User: The target is a transglycosylase SLT domain-containing protein, or possibly one domain of it.

Target sequence: MITWKAFILALIMQESGGNDRAIGDNGASHGPLQIQEACLIDANQWRKANGLSQFKFPDDCYDRNKSEAILIAYLHRYATEERLGRVPTIEDYARIWNGGPNGYKKQATVKYWSKLEKRLRVK

Starting 86-residue minibinder: MSPLERYPIRQARASARRHGVSREFEAAAERFRRTGDAEAFVRAVRIVYEATGNLMRLFALRVVATDSDDPELRRKSRRGLEELER

Structure prediction before any mutation:
Amino acid sequence: MITWKAFILALIMQESGGNDRAIGDNGASHGPLQIQEACLIDANQWRKANGLSQFKFPDDCYDRNKSEAILIAYLHRYATEERLGRVPTIEDYARIWNGGPNGYKKQATVKYWSKLEKRLRVK
Amino acid sequence: MSPLERYPIRQARASARRHGVSREFEAAAERFRRTGDAEAFVRAVRIVYEATGNLMRLFALRVVATDSDDPELRRKSRRGLEELER
Repeated sequence: MITWKAFILALIMQESGGNDRAIGDNGASHGPLQIQEACLIDANQWRKANGLSQFKFPDDCYDRNKSEAILIAYLHRYATEERLGRVPTIEDYARIWNGGPNGYKKQATVKYWSKLEKRLRVK
Repeated sequence: MSPLERYPIRQARASARRHGVSREFEAAAERFRRTGDAEAFVRAVRIVYEATGNLMRLFALRVVATDSDDPELRRKSRRGLEELER
């Protein structure tokens, strides 16, 4: 069984190679999960609705724990059983992270998932 | 019950209904609501996780383990995560 820790670590390795200080996409993407401002805004809306603290762009994106919290909030918004009409899988989570709310349906995210799946199979 | 505690129960309830585990789930959720029993909170979430395999239930336990104002709920949620990771 794939644990949430294994999933999150695989995403970190895919996005930044584990470099918490990474900056990509011409300066738009920050930290171990390569978070962009629009993503953090979405995550903060969910966090506010649930009584949780707000994070600041970009500085908080470099903190590994806060980046994981941002990822979790984003997935709570978009990777829901209600939106997908079925139980989301690890593939759905990865493809939504890569391609946004409809990423699970986008051809462009298939290669991203294929690479991540290989990381998850390596022990 | 704070918003942080409400959302995991709310999402789990809907899923429990869809996946046929409402009776077990609601018994645990009601015990948590009535008494604040942290083990009952974790049990309610775990029932739905075991029925579905949906990691969102584990993510909810991680949020509670990190951010709840209730030390017992934090501790029990972290322990529940550790058990489910085996």

Where is the site?

Model: It is mostly helical, with the target's W4, F7, I72, L75 and Y93 facing binder helix 4. Binder helix 1 runs past the target's W46, N50, H76 and E81. All structures and binding outcomes here are computed, not measured. Each variant is compared with the parent sequence, the best design so far.

User: Is Y7W in the binder tolerated without loss of affinity?

Model: Yes, predicted affinity is about unchanged. In helix 1, tyrosine and tryptophan both lie against the target's W46, N50 and H76, so the larger ring finds no new partner.

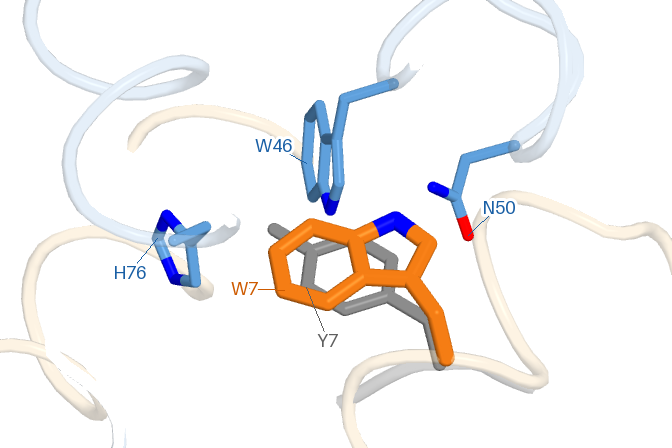
Y7W beside target W46, N50 and H76, with the old side chain gray, the new one orange and target residues blue. Throughout, dashed lines are the polar contacts of just the one model drawn; a bond that most other predictions lack is treated as absent in the text.

User: Suppose I introduce R10A. What happens to binding?

Model: Predicted binding stays put. This helix 1 arginine only grazes the target's N50, so there seems little to lose when alanine falls out of reach.

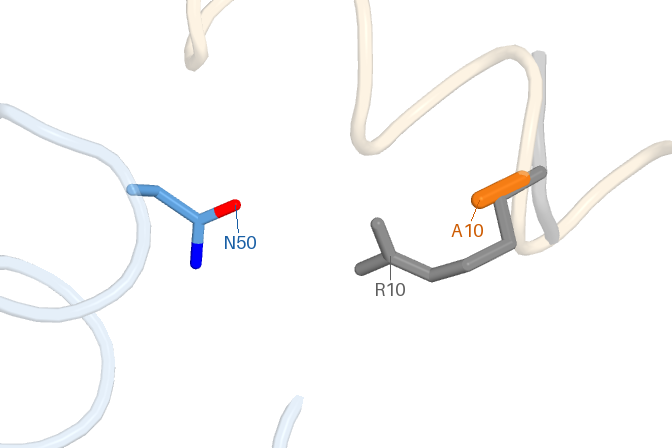
R10A near target N50.

User: Is L81D likely to be harmful to binding?

Model: Yes, likely harmful. L81 in helix 5 rests against the target's W4, while aspartate makes no lasting contact, and binder L58 loses W4 too. A short, charged side chain is probably a poor neighbor for that indole ring.

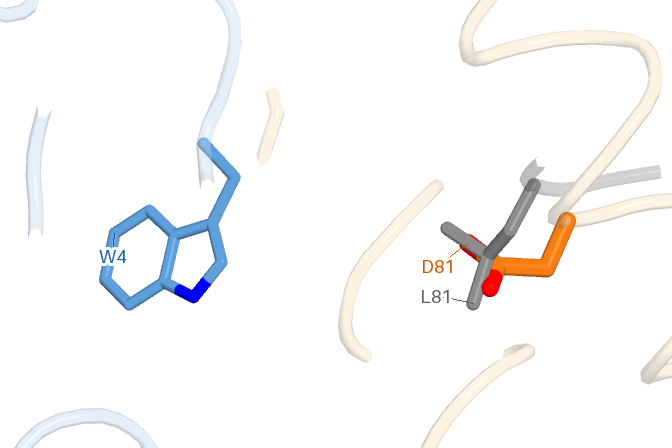
L81D near target W4.

User: Is N54M tolerated?

Model: No, predicted affinity drops. N54, in the loop before helix 4, touches the target's V87 and hydrogen-bonds to its Y93. Methionine keeps V87 and adds P88 but loses the bond, which the extra nonpolar contact apparently cannot replace.

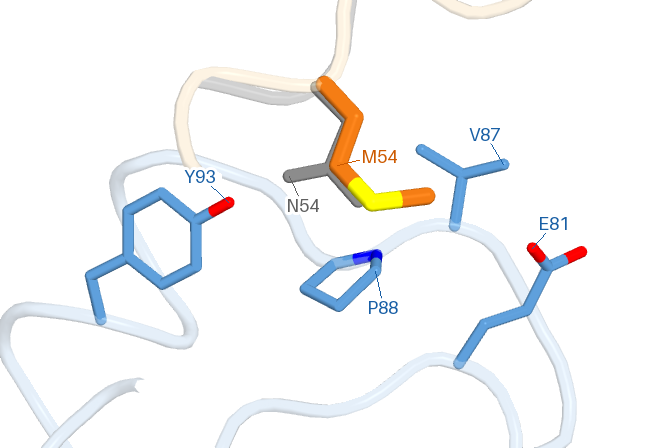
N54M with target E81, V87, P88 and Y93.

User: What happens to binding with A60F?

Model: Predicted binding decreases sharply. A60 in helix 4 just brushes the target's H76. Phenylalanine reaches both H76 and W46, but binder Y7 loses H76 and binder F59 loses the target's F7. The ring may be crowding a space that suits a small residue.

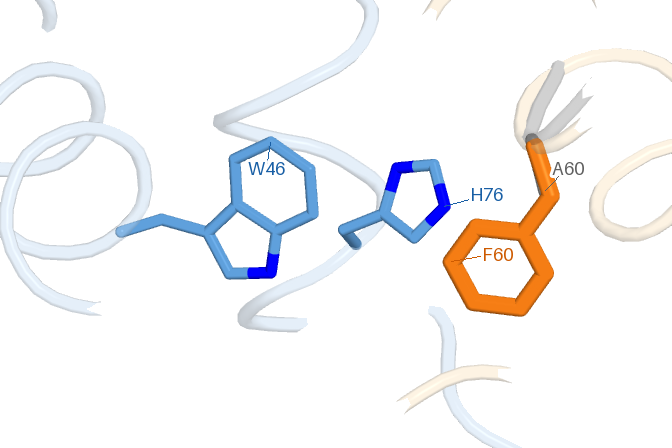
A60F beside target W46 and H76.

User: Is H19R likely to be harmful?

Model: Yes, likely very harmful. H19 in helix 1 hydrogen-bonds to the target's E81. Arginine could in principle pair with that glutamate, yet it loses the bond and only skims the target's V87. Histidine's reach and geometry seem to matter more than positive charge.

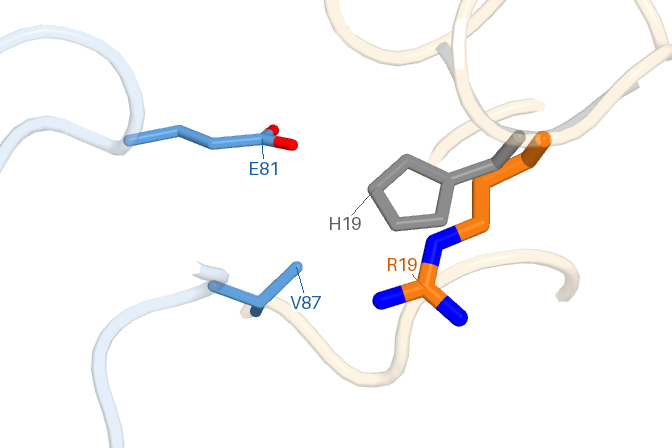
H19R with target E81 and V87.

User: Does the binder tolerate T52R?

Model: No, much of the predicted affinity is lost. T52 in helix 3 sits against the target's V87. With arginine the binder cannot be placed reliably, so no new contacts can be read. A long, charged chain may not fit beside that valine.

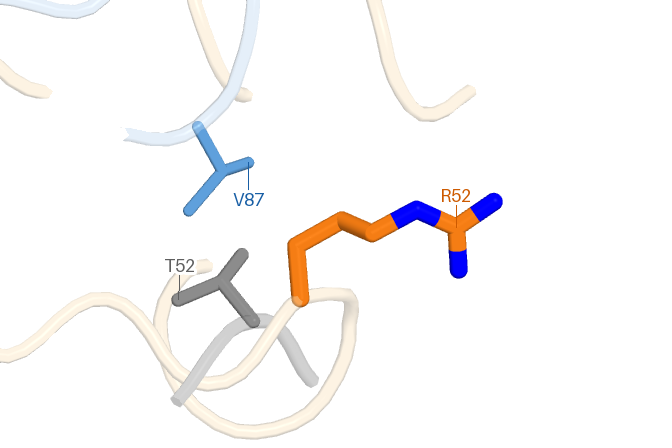
T52R near target V87.

User: Suppose I introduce N54F. How does binding respond?

Model: It is predicted to fall steeply, and the modelled complex becomes too uncertain to interpret. Like methionine, phenylalanine cannot reproduce asparagine's hydrogen bond to the target's Y93, and its rigid bulk may be harder still to accommodate.

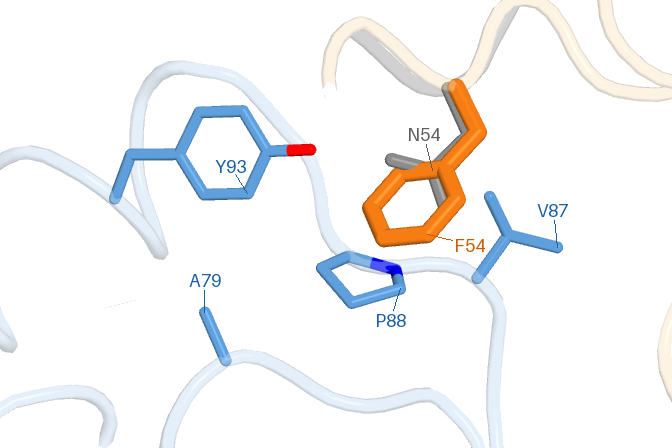
N54F with target A79, V87, P88 and Y93.

User: Is Y49Q likely to hurt binding?

Model: Yes, the predicted loss is large. Y49 in helix 3 leans on the target's M1, while glutamine holds no contact with the target. That alone hardly explains so big a drop, though the ring might also support the binder's own fold.

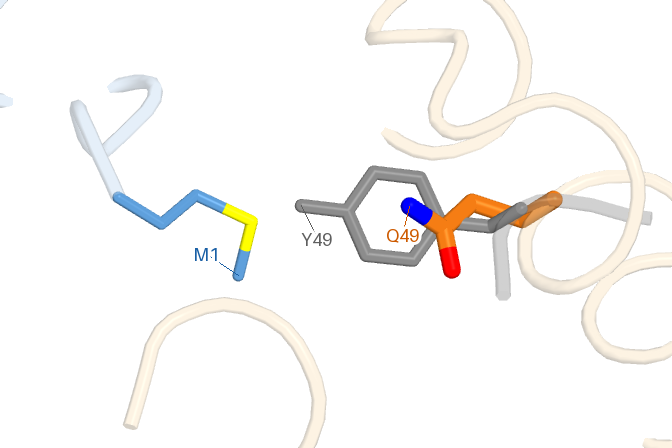
Y49Q near target M1.

User: Is Y7S tolerated without loss of affinity?

Model: Yes, predicted affinity is much the same. Serine gives up the ring's contacts with the target's W46 and H76 and only grazes N50. With tryptophan also neutral, this position appears to contribute less than its contacts suggest.

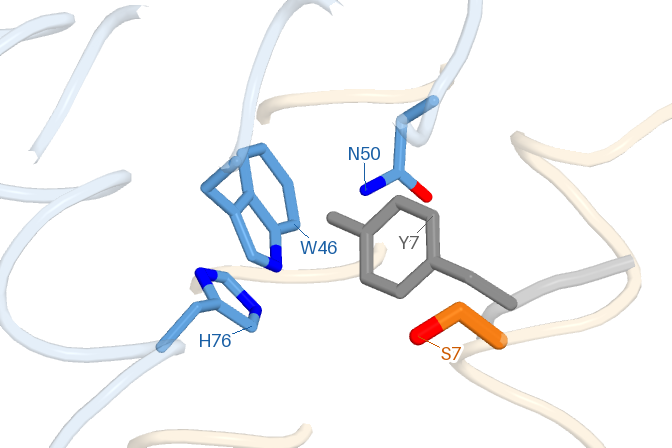
Y7S with target W46, N50 and H76.

User: What happens to binding if I introduce E85L?

Model: Predicted binding decreases. E85 in helix 5 lies along the target's T3, W4 and K5 and hydrogen-bonds to W4. Leucine keeps none of this, and binder L81 loses W4 as well. The glutamate's bond plausibly holds this end of the helix in place.

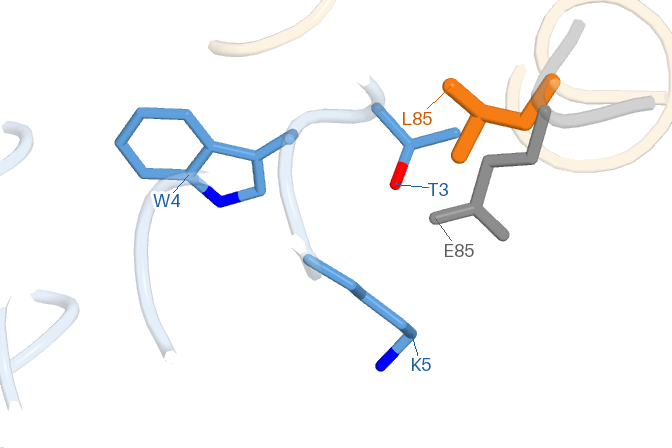
E85L near target T3, W4 and K5.

User: Is Q11H likely to be harmful?

Model: No, likely neutral. Glutamine and histidine at this helix 1 position both make only glancing contact with the target's H76, consistent with a peripheral role.

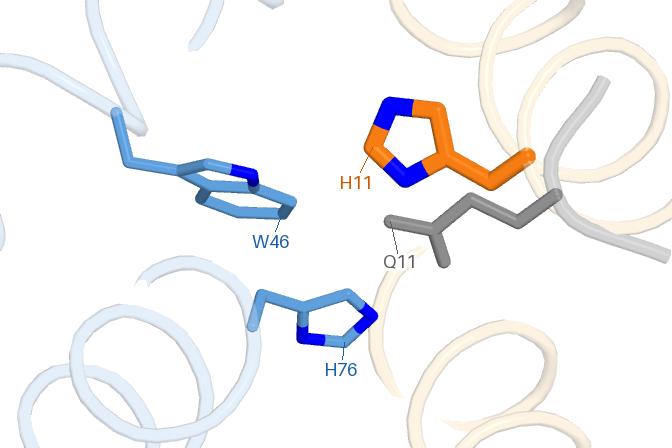
Q11H near target W46 and H76.

User: Is D67E tolerated?

Model: Yes, and predicted affinity even improves. D67 in helix 4 touches the target's L52. Glutamate keeps that contact and adds a salt bridge to the target's R47, probably because one more methylene brings the carboxylate within reach. Binder L4 and L55 also gain backbone hydrogen bonds, to the target's N50 and Y93 respectively. The D67E variant becomes the parent sequence.

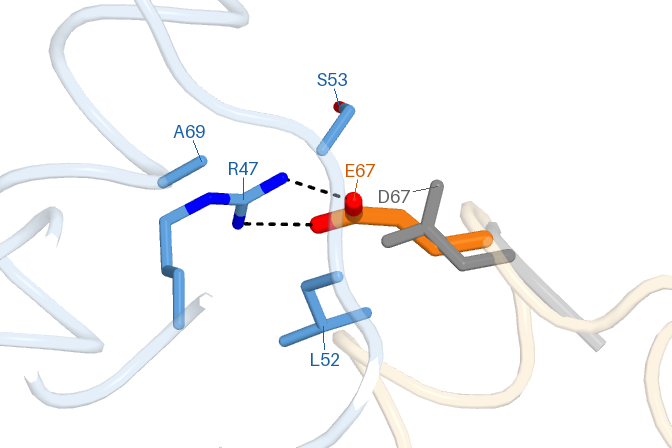
D67E with target R47, L52, S53 and A69.

User: Suppose I add Y7W to this parent sequence. What happens to binding?

Model: Predicted binding holds about level. Here Y7 also hydrogen-bonds to the target's H76. Tryptophan loses that bond but still covers the target's W46, N50 and H76, while the backbone of binder M56 gains a bond to H76, which may compensate. The parent sequence keeps tyrosine.

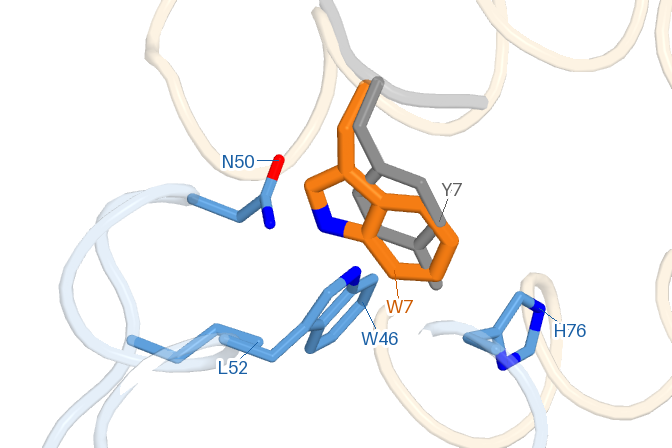
Y7W in the D67E background, with target W46, N50, L52 and H76.

User: Is N54R likely to be harmful?

Model: Yes, likely severely so. No trustworthy bound arrangement emerges to replace asparagine's contacts with the target's V87 and Y93. Arginine can donate hydrogen bonds, so polarity alone seems insufficient. All three replacements are larger than asparagine, suggesting that this loop needs a compact side chain that can bond to Y93.

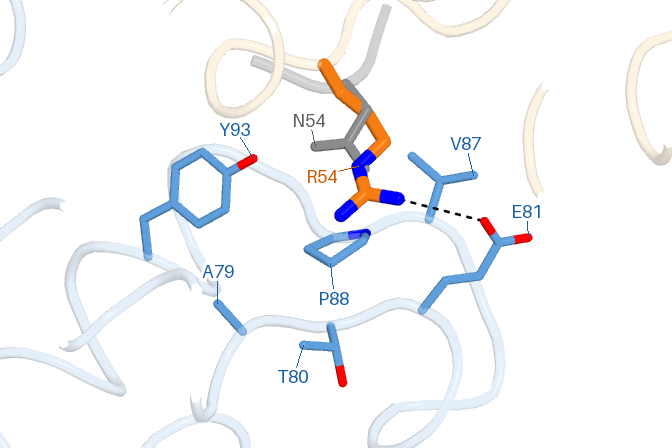
N54R with target A79, T80, E81, V87, P88 and Y93.

User: Is L81F tolerated without loss of affinity?

Model: No, predicted affinity falls. Leucine nestles against the target's W4, whereas phenylalanine makes only marginal contact, and binder L55 loses W4 too. Taken with aspartate, this suggests that the position needs leucine's shape as well as its nonpolar character.

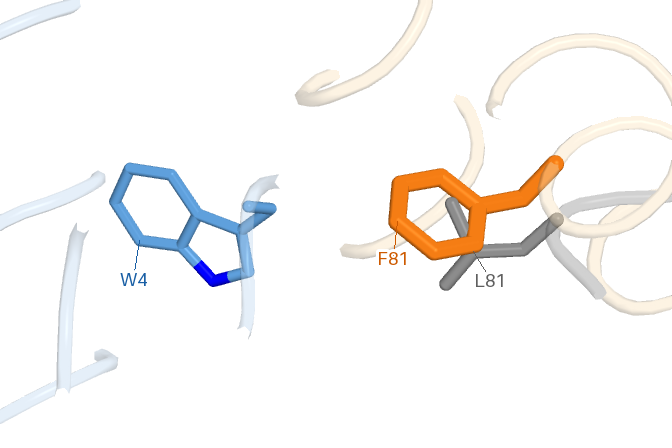
L81F near target W4.

User: What happens to binding with M56A?

Model: Predicted binding increases. M56 in helix 4 presses against the target's L75, H76 and Y93. Alanine gives up that packing but keeps the backbone hydrogen bond to Y93. Meanwhile binder F59 gains contact with the target's L75, Y7 with its L52, and R62 hydrogen-bonds to its N65. Less bulk may let the helix seat better, though a few contacts are lost elsewhere and the cause is uncertain. M56A joins the parent sequence.

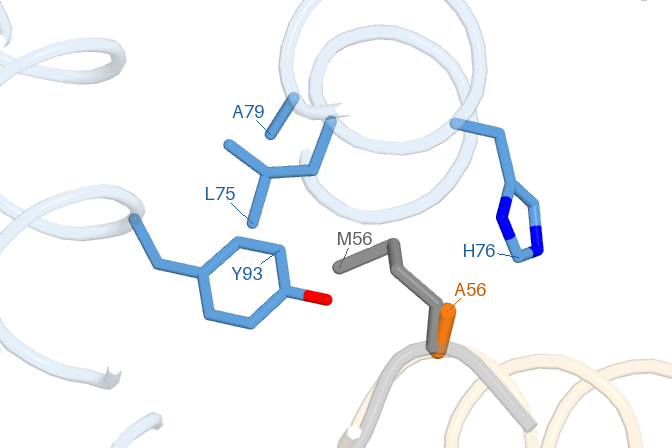
M56A with target L75, H76, A79 and Y93.

User: Which design comes out best overall?

Model: The one carrying M56A/D67E, which has a confidently modelled interface and is predicted to bind far better than the start.

Final sequence: MSPLERYPIRQARASARRHGVSREFEAAAERFRRTGDAEAFVRAVRIVYEATGNLARLFALRVVATESDDPELRRKSRRGLEELER

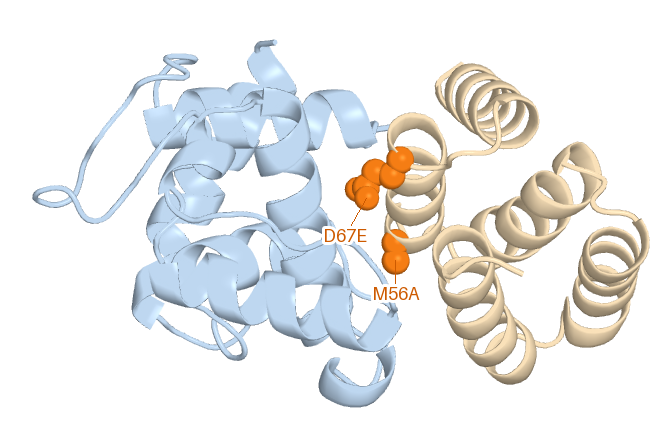
The final complex, with the target pale blue, the binder pale orange and the side chains that differ from the start as orange spheres.

User: What does this target want from a binder?

Model: The predictions favor a nonpolar center, with binder F59 against the target's W4, F7, I72, L75 and Y93, and binder L55, L58 and L81 gathered around W4. Of these, only position 81 is varied, and leucine outperforms both an acid and an aromatic ring. Nearby, alanine is favored over methionine at 56 and over phenylalanine at 60.

Around that center, they favor polar side chains of the right length: binder N54 bonding to the target's Y93, H19 to its E81, E85 to its W4, and E67 reaching its R47. Binder R18 and R62 form salt bridges with the target's E81 and E68, though neither is mutated here. Binder T52 and Y49 are best kept, while positions 7, 10 and 11 accept the changes tried.

The predictions argue against arginine at binder positions 19, 52 and 54, bulk at 54 and 60, and trading a hydrogen-bonding side chain at 54 or 85 for a nonpolar one.